A nanobody against a fish CARD protein

The target is a CARD domain-containing protein from the fish group Clupeocephala, possibly just one domain of it. Its site spans an N-terminal helix, a later helical stretch and a hydrophobic C-terminal tail. All structures and binding outcomes here were predicted by computer, not measured.

Target: MNKMESSEDSAQFVDKYMPQLIQRVTMVMPIADELLAEDMIHEEMYSNISAARTNQSKMRELFKALHSGGNKVKSTFLSTLRENEPNLVQDLVIALTKSPLYVIVFINYIFFFSHL

Starting nanobody: QVQLVESGGGLVQAGGSLRLSCAVSGRSISGFLVGWFRQAPGKEREFVAGIVAFIGMTYVADSAKGRFTISRDNAKNSVYLQMDSLKPEDTALYYCAAVKLRISDDDDDDDDEDYWGQGTQVTVSS

Here is the predicted structure of the unmutated complex.
């Protein structure tokens, strides 16, 4: 139950940030390599990603595979993205709160002020 | 409603280990940023470690880096703080806290989602 909800939350995150992921992801082929190795995408999808000329075009091909594969594939993509581009993932996760101050409080003590 | 209950505190000798648990009820932890804080007598409350539950991203304060590990178990709807190589200065009341993440656009606007536990005491003797 909780594992399925974590996968759904990961998929919703990926869908929410698709435009930014298309523009900002640079390590597309390392991510595609891992997805292929884990049987999350097929050889034809991988070849289409590899053949695209730009990171943006590669990501658009990758998103076709993500939409086709559903929550499990999107969740695996997100985990792999975190390993390869942790700062990008951190930037996007911080934006998930209405106030970035709650995230800063966890790390930088601001959480304390929202409780007082 | 969301409730956080800490457990696993106690008395331990320096160099020992403890594992703190934060059991969350009412909602899945997947949608939360969950953290551990501590407060020693006469000192200000300080951040120890945090985890973004759905993705597993972790943050550990410099004072605990290399000694403490935060993790989650989605099946038990729980977050853990593994505390190794404990020192007398780690003695404090340890609190679990959670902040709701807005992953879905369907969330309501009334998100004052700071949830705190009551704390669990950790005492490290020399």
């Amino acid at each position: 139950m909780n594992k399925m909800e974590s996968s759904e939350d990961s998929a919703q995150f990926v869908d929410k940030y698709m435009p930014q992921l298309i523009q900002r992801v640079t390590m597309v082929m390392p991510i595609a390599d891992e997805l292929l190795a884990e049987d999350m995408i097929h050889e034809e999808m991988y070849s289409n990603i590899s053949a695209a000329r730009t990171n943006q075009s590669k990501m658009r091909e990758l998103f076709k595979a993500l939409h086709s594969g559903g929550n499990k594939v999107k969740s695996t993509f997100l985990s792999t993205l975190r390993e390869n581009e942790p700062n990008l993932v951190q930037d996007l996760v911080i934006a998930l709160t209405k106030s970035p101050l709650y995230v800063i409080v966890f790390i930088n003590y601001i959480f304390f002020f929202s409780h007082l | 409603q969301v409730q956080l209950v800490e457990s696993g505190g106690g008395l331990v000798q320096a160099g020992g280990s403890l594992r703190l648990s934060c059991a969350v009820s009412g909602r899945s932890i997947s949608g939360f940023l969950v953290g551990w804080f501590r407060q020693a007598p006469g000192k200000e409350r300080e951040f120890v470690a945090g985890i973004v539950a759905f993705i597993g991203m972790t943050y550990v304060a410099d004072s605990a880096k290399g000694r403490f590990t935060i993790s989650r178990d989605n099946a038990k709807n729980s977050v853990y703080l593994q505390m190794d190589s404990l020192k007398p200065e780690d003695t404090a009341l340890y609190y679990c806290a959670a902040v709701k993440l807005r992953i879905s656009d369907d969330d309501d606007d009334d998100d004052d989602e700071d949830y705190w536990g009551q704390g669990t005491q950790v005492t490290v003797s020399s």

Numbering runs sequentially along each chain, and every substitution is in the binder. At the start, the binder's CDR2 laid F54 against target D9, S10, F13, L78 and L96, while CDR3 set I103 against D9, Q12, F13 and L96 and paired D105 with target K16.

The first design changed T to V at position 58 in CDR2, with R to D at 102 and D to E at 112 in CDR3. Predicted affinity held level, and the starting nanobody remained the current lead. Binder D102 removed a like-charge approach to target K98 and kept the backbone hydrogen bond to L96, to no net benefit. Neither other position made steady contact.

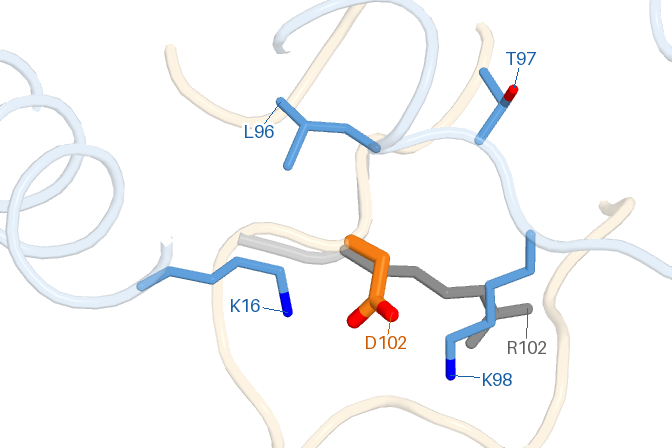
R to D at 102 near target K16, L96, T97 and K98, with the old side chain gray, the new orange and the target blue. These views use one predicted model apiece and draw its polar contacts as dashes; the text counts only contacts that most of the models share.

Next came A to V at 53 and T to V at 58 in CDR2, with V to I at 99 in CDR3. This design ranked higher and became the current lead. Binder V99 had met only target Y102, whereas the longer isoleucine also reached T97, S99 and L101, a plausible source of the gain. V53 made no steady contact, and V58 only grazed target Y109.

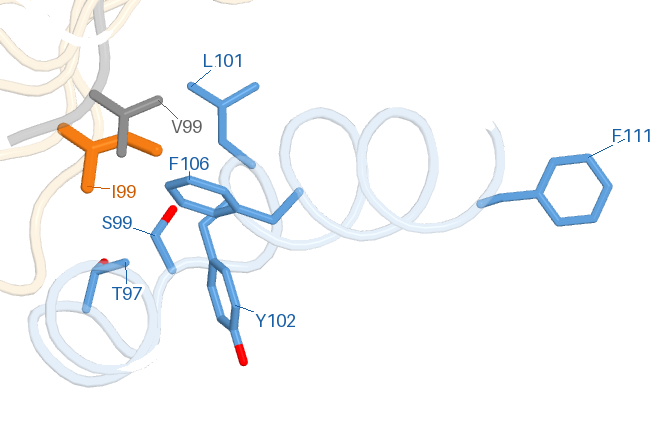
V to I at 99, with target T97, S99, L101, Y102, F106 and F111.

With G to D at 56 in CDR2 and R to D at 102, predicted affinity rose, and both were carried forward. Binder position 56 traded a backbone hydrogen bond with target R82 for one with S114 in the tail, while D102 again relieved the like-charge pairing with K98. Since D102 had brought no evident gain earlier, the tail contact may have mattered more.

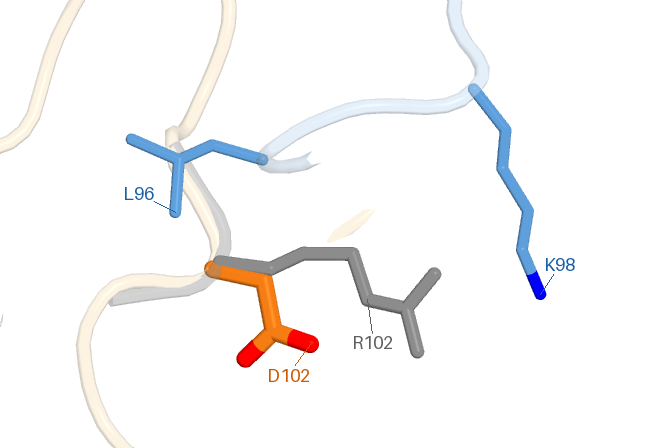
R to D at 102 beside target L96 and K98.

Two CDR2 substitutions, I to P at 51 and Y to F at 59, gave a far poorer predicted binder, with no reliable placement on the target. In the current lead, Y59 hydrogen-bonded to target Q90 and lay among V105, F106, Y109, I110 and F111. Phenylalanine lacks the hydroxyl for such a bond, and proline could have distorted the strand supporting CDR2, although I51 had no steady contact itself.

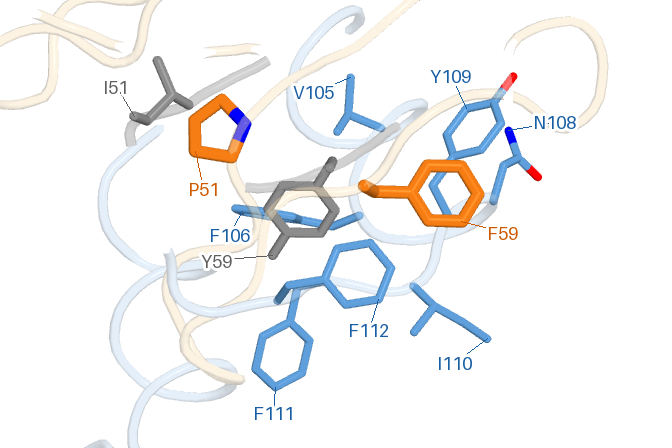
Y to F at 59 and I to P at 51, laid onto the earlier pose, with target V105, F106 and N108 to F112.

Changing F to W at 54 and I to V at 55 in CDR2, with S to D at 104 in CDR3, sent predicted affinity sharply down. The model found no convincing arrangement. Tryptophan may have been too bulky for the pocket by target F13, L78 and L96, and valine offered less than I55 had to L78 and R82. Binder S104 had only brushed target Q12.

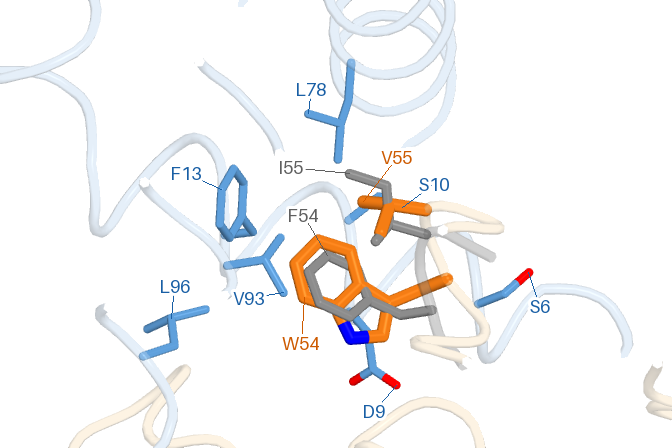
F to W at 54 and I to V at 55, with target S6, D9, S10, F13, L78, V93 and L96.

A design with F to Y at 54 and I to V at 99 ranked far lower, its docking again uncertain. Valine gave up the isoleucine's reach toward target T97 and L101, but the starting nanobody had docked with it. Suspicion therefore fell on the tyrosine, whose hydroxyl may fit badly in a snug, largely hydrophobic pocket.

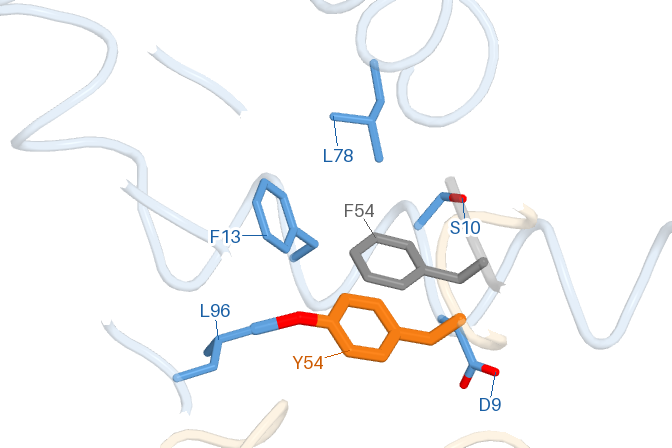
F to Y at 54 among target D9, S10, F13, L78 and L96.

S to R at 28 in CDR1, V to T at 58 and D to F at 102 together lowered predicted affinity greatly. Binder R28 turned a hydrogen bond with target E5 into a salt bridge, but T58 lost the backbone bond that V58 had by then formed with target F112. Binder F102 gave up its backbone bond to L96 and settled against D9, Q12, F13 and L96, apparently displacing its neighbor I103.

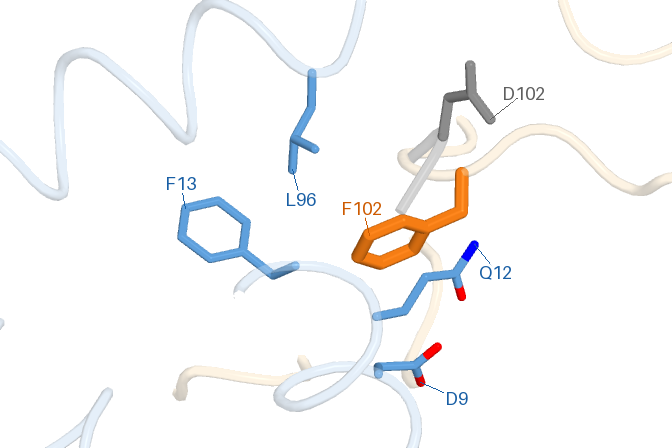
D to F at 102, with target D9, Q12, F13 and L96.

The following design combined S to K at 28 with K to V at 100 and I to L at 103 in CDR3. It ranked lower. Binder K28 lost the hydrogen bond to target E5, and position 100 stayed peripheral. Leucine, branched differently from isoleucine, exchanged target Q12 for L96, and the salt bridge from binder D105 to K16 disappeared, suggesting a disturbed loop.

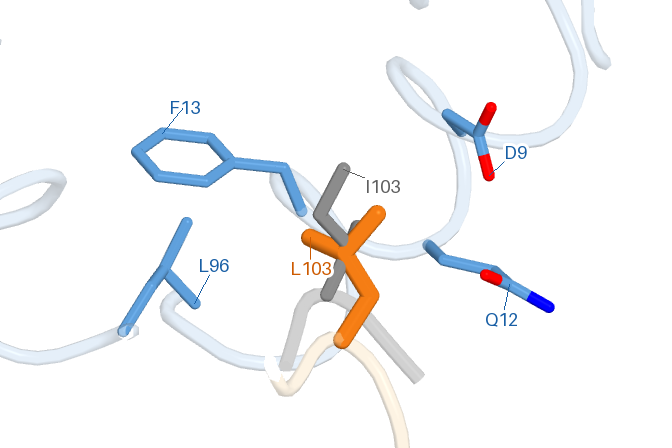
I to L at 103 near target D9, Q12, F13 and L96.

S to T at 28, with A to F at 97 and K to E at 100 in CDR3, made a better predicted binder, which became the current lead. The contacts did not readily explain why. Binder T28 lost the bond to target E5, F97 only skimmed V105, and E100 remained marginal to L96 and T97. Framework F37 did gain target I104, perhaps reflecting closer seating on the tail.

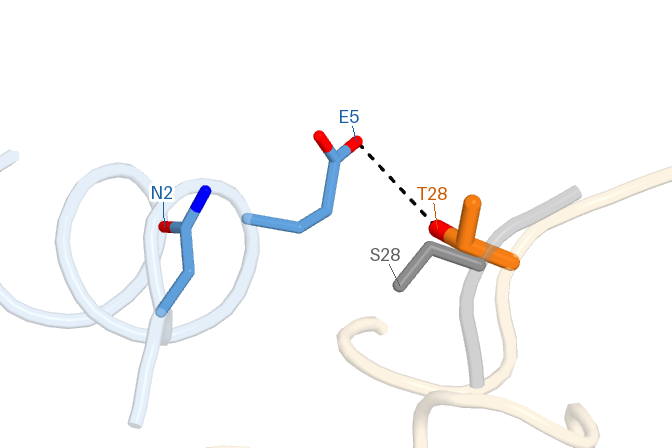
S to T at 28 beside target N2 and E5.

Predicted affinity fell steeply with M to L at 57 in CDR2, V to T at 58 and F to A at 97. The flexible methionine had fitted among target Q90, V93, F111 and F113, but branched leucine met only R82. Binder T58 let go of target F112, A97 just brushed L101, and binder L33 and V52 lost F106. The hold on the tail seemed to have loosened broadly.

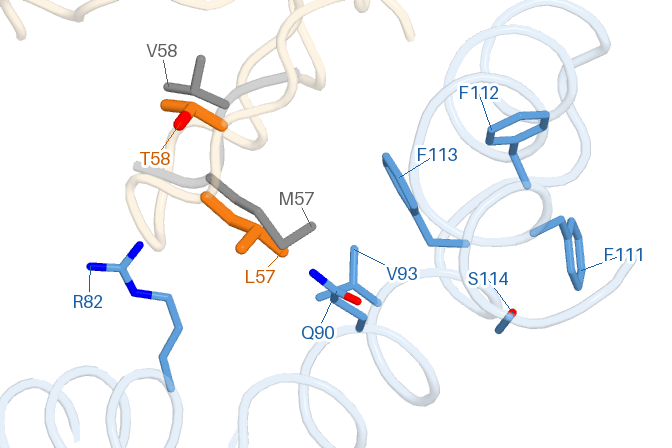
M to L at 57 and V to T at 58, with target R82, Q90, V93 and F111 to S114.

Pairing V to T at 58 with I to G at 99 gave a poorer predicted binder. The pose shifted, and threonine, valine's polar look-alike, again lost both packing and backbone bond with target F112. Glycine had no side chain to cover target S99 and L101. Either loss could have contributed.

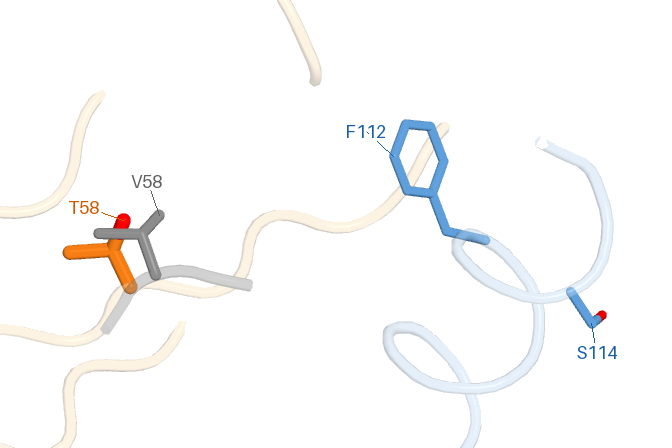
V to T at 58 near target F112 and S114.

Three conservative substitutions, V to L at 52 in CDR2, Y to F at 59 and E to D at 100, ranked much lower. The binder moved, with L52 keeping target V93 but losing F106, and D100 still at the margin. F59 lost the Q90 hydrogen bond and left its aromatic cluster for target I110, hinting that the hydroxyl had helped position the ring.

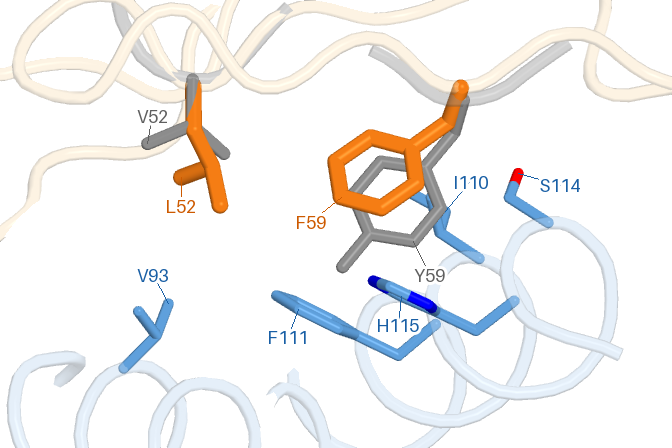
Y to F at 59 and V to L at 52, the old binder laid onto the new pose, with target V93, I110, F111, S114 and H115.

S to E at 30 and L to A at 33 in CDR1, with D to E at 102, brought a large drop in predicted affinity. Binder E30 replaced a hydrogen bond to target D9 with a possibly repulsive charge, and the small A33 met Y102 instead of V105 and F106. Binder E102 kept its L96 bond and added one to K16, evidently too little to compensate.

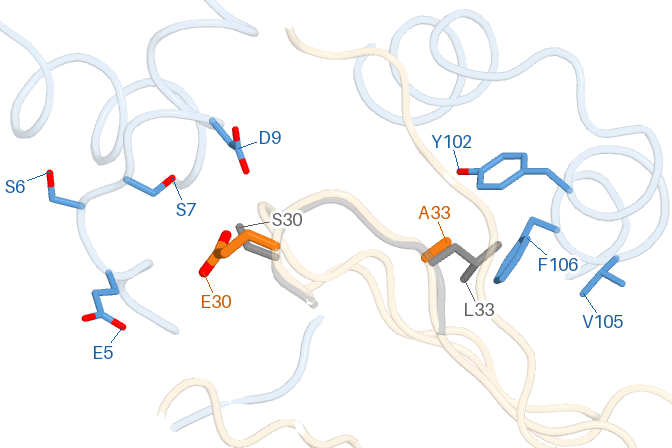
S to E at 30 and L to A at 33, with target E5, S6, S7, D9, Y102, V105 and F106.

Another design carried V to T at 58, F to A at 97 and D to G at 102, and was a much weaker predicted binder. Target F112 was released once more, and binder A97 grazed L101 rather than V105. G102 lost the backbone bond to target L96 that arginine, aspartate and glutamate had all kept, perhaps because glycine made the loop too mobile.

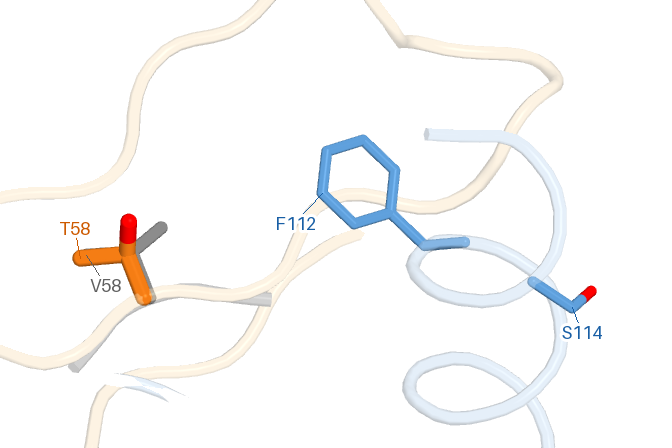
V to T at 58, shown with target F112 and S114.

L to I at 33 and D to T at 114 in CDR3 ranked far below the current lead. In a shifted pose, binder I33 met target I107 instead of V105 and F106, possibly because branching nearer the backbone changed its fit. Binder T114 lost the aspartate's hydrogen bond to target S99 and only brushed V103.

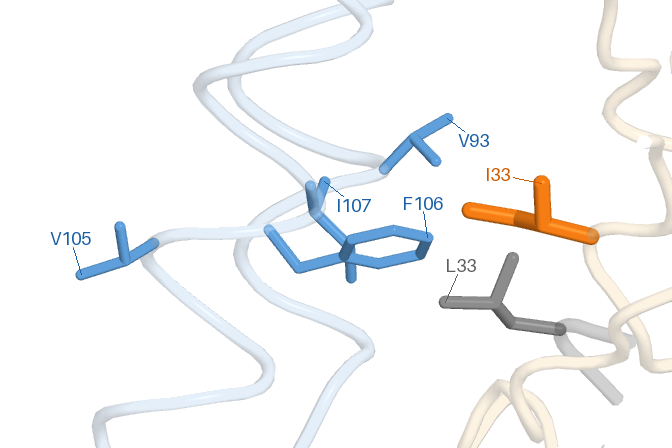
L to I at 33, with target V93, V105, F106 and I107.

The best design overall was the ninth, carrying T28, V53, D56, V58, F97, I99, E100 and D102. It ranked far above the start, with a confidently modelled interface.

Final nanobody: QVQLVESGGGLVQAGGSLRLSCAVSGRTISGFLVGWFRQAPGKEREFVAGIVVFIDMVYVADSAKGRFTISRDNAKNSVYLQMDSLKPEDTALYYCFAIELDISDDDDDDDDEDYWGQGTQVTVSS

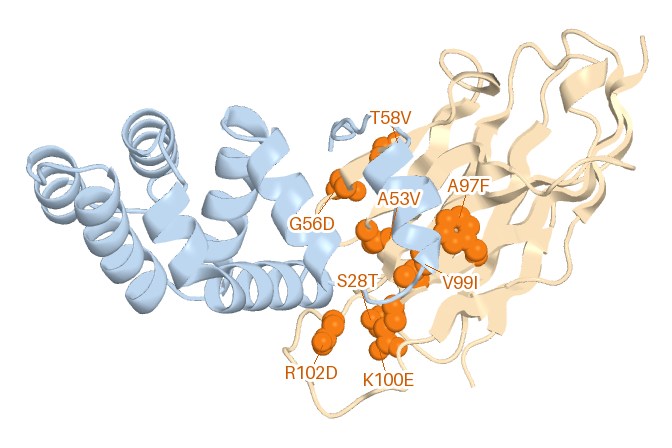
The final complex, target pale blue and binder pale orange, with side chains that differ from the start as orange spheres.

Substitutions always came in groups, so individual preferences remain inferences. The predictions favored a binder that held both the helices and the tail. On the helices, that meant phenylalanine at binder position 54 against target F13, L78 and L96, isoleucines at 55 and 103, serine at 30 for target D9, aspartate at 105 for K16, and a backbone bond from 102 to L96. Toward the tail, it meant hydrophobic L33, V52, M57 and I99 on the binder, tyrosine at 59 to reach Q90 and the aromatic cluster, and backbone bonds from D56 and V58 to target S114 and F112.

The predictions argued against larger rings at binder position 54, losing the hydroxyl at 59, threonine at 58 once the tail was engaged, an acid facing target D9, and glycine or proline at the positions tried. Even conservative swaps at 33, 52, 57 and 103 accompanied falls in predicted affinity, suggesting that this surface asks for shape as well as hydrophobicity.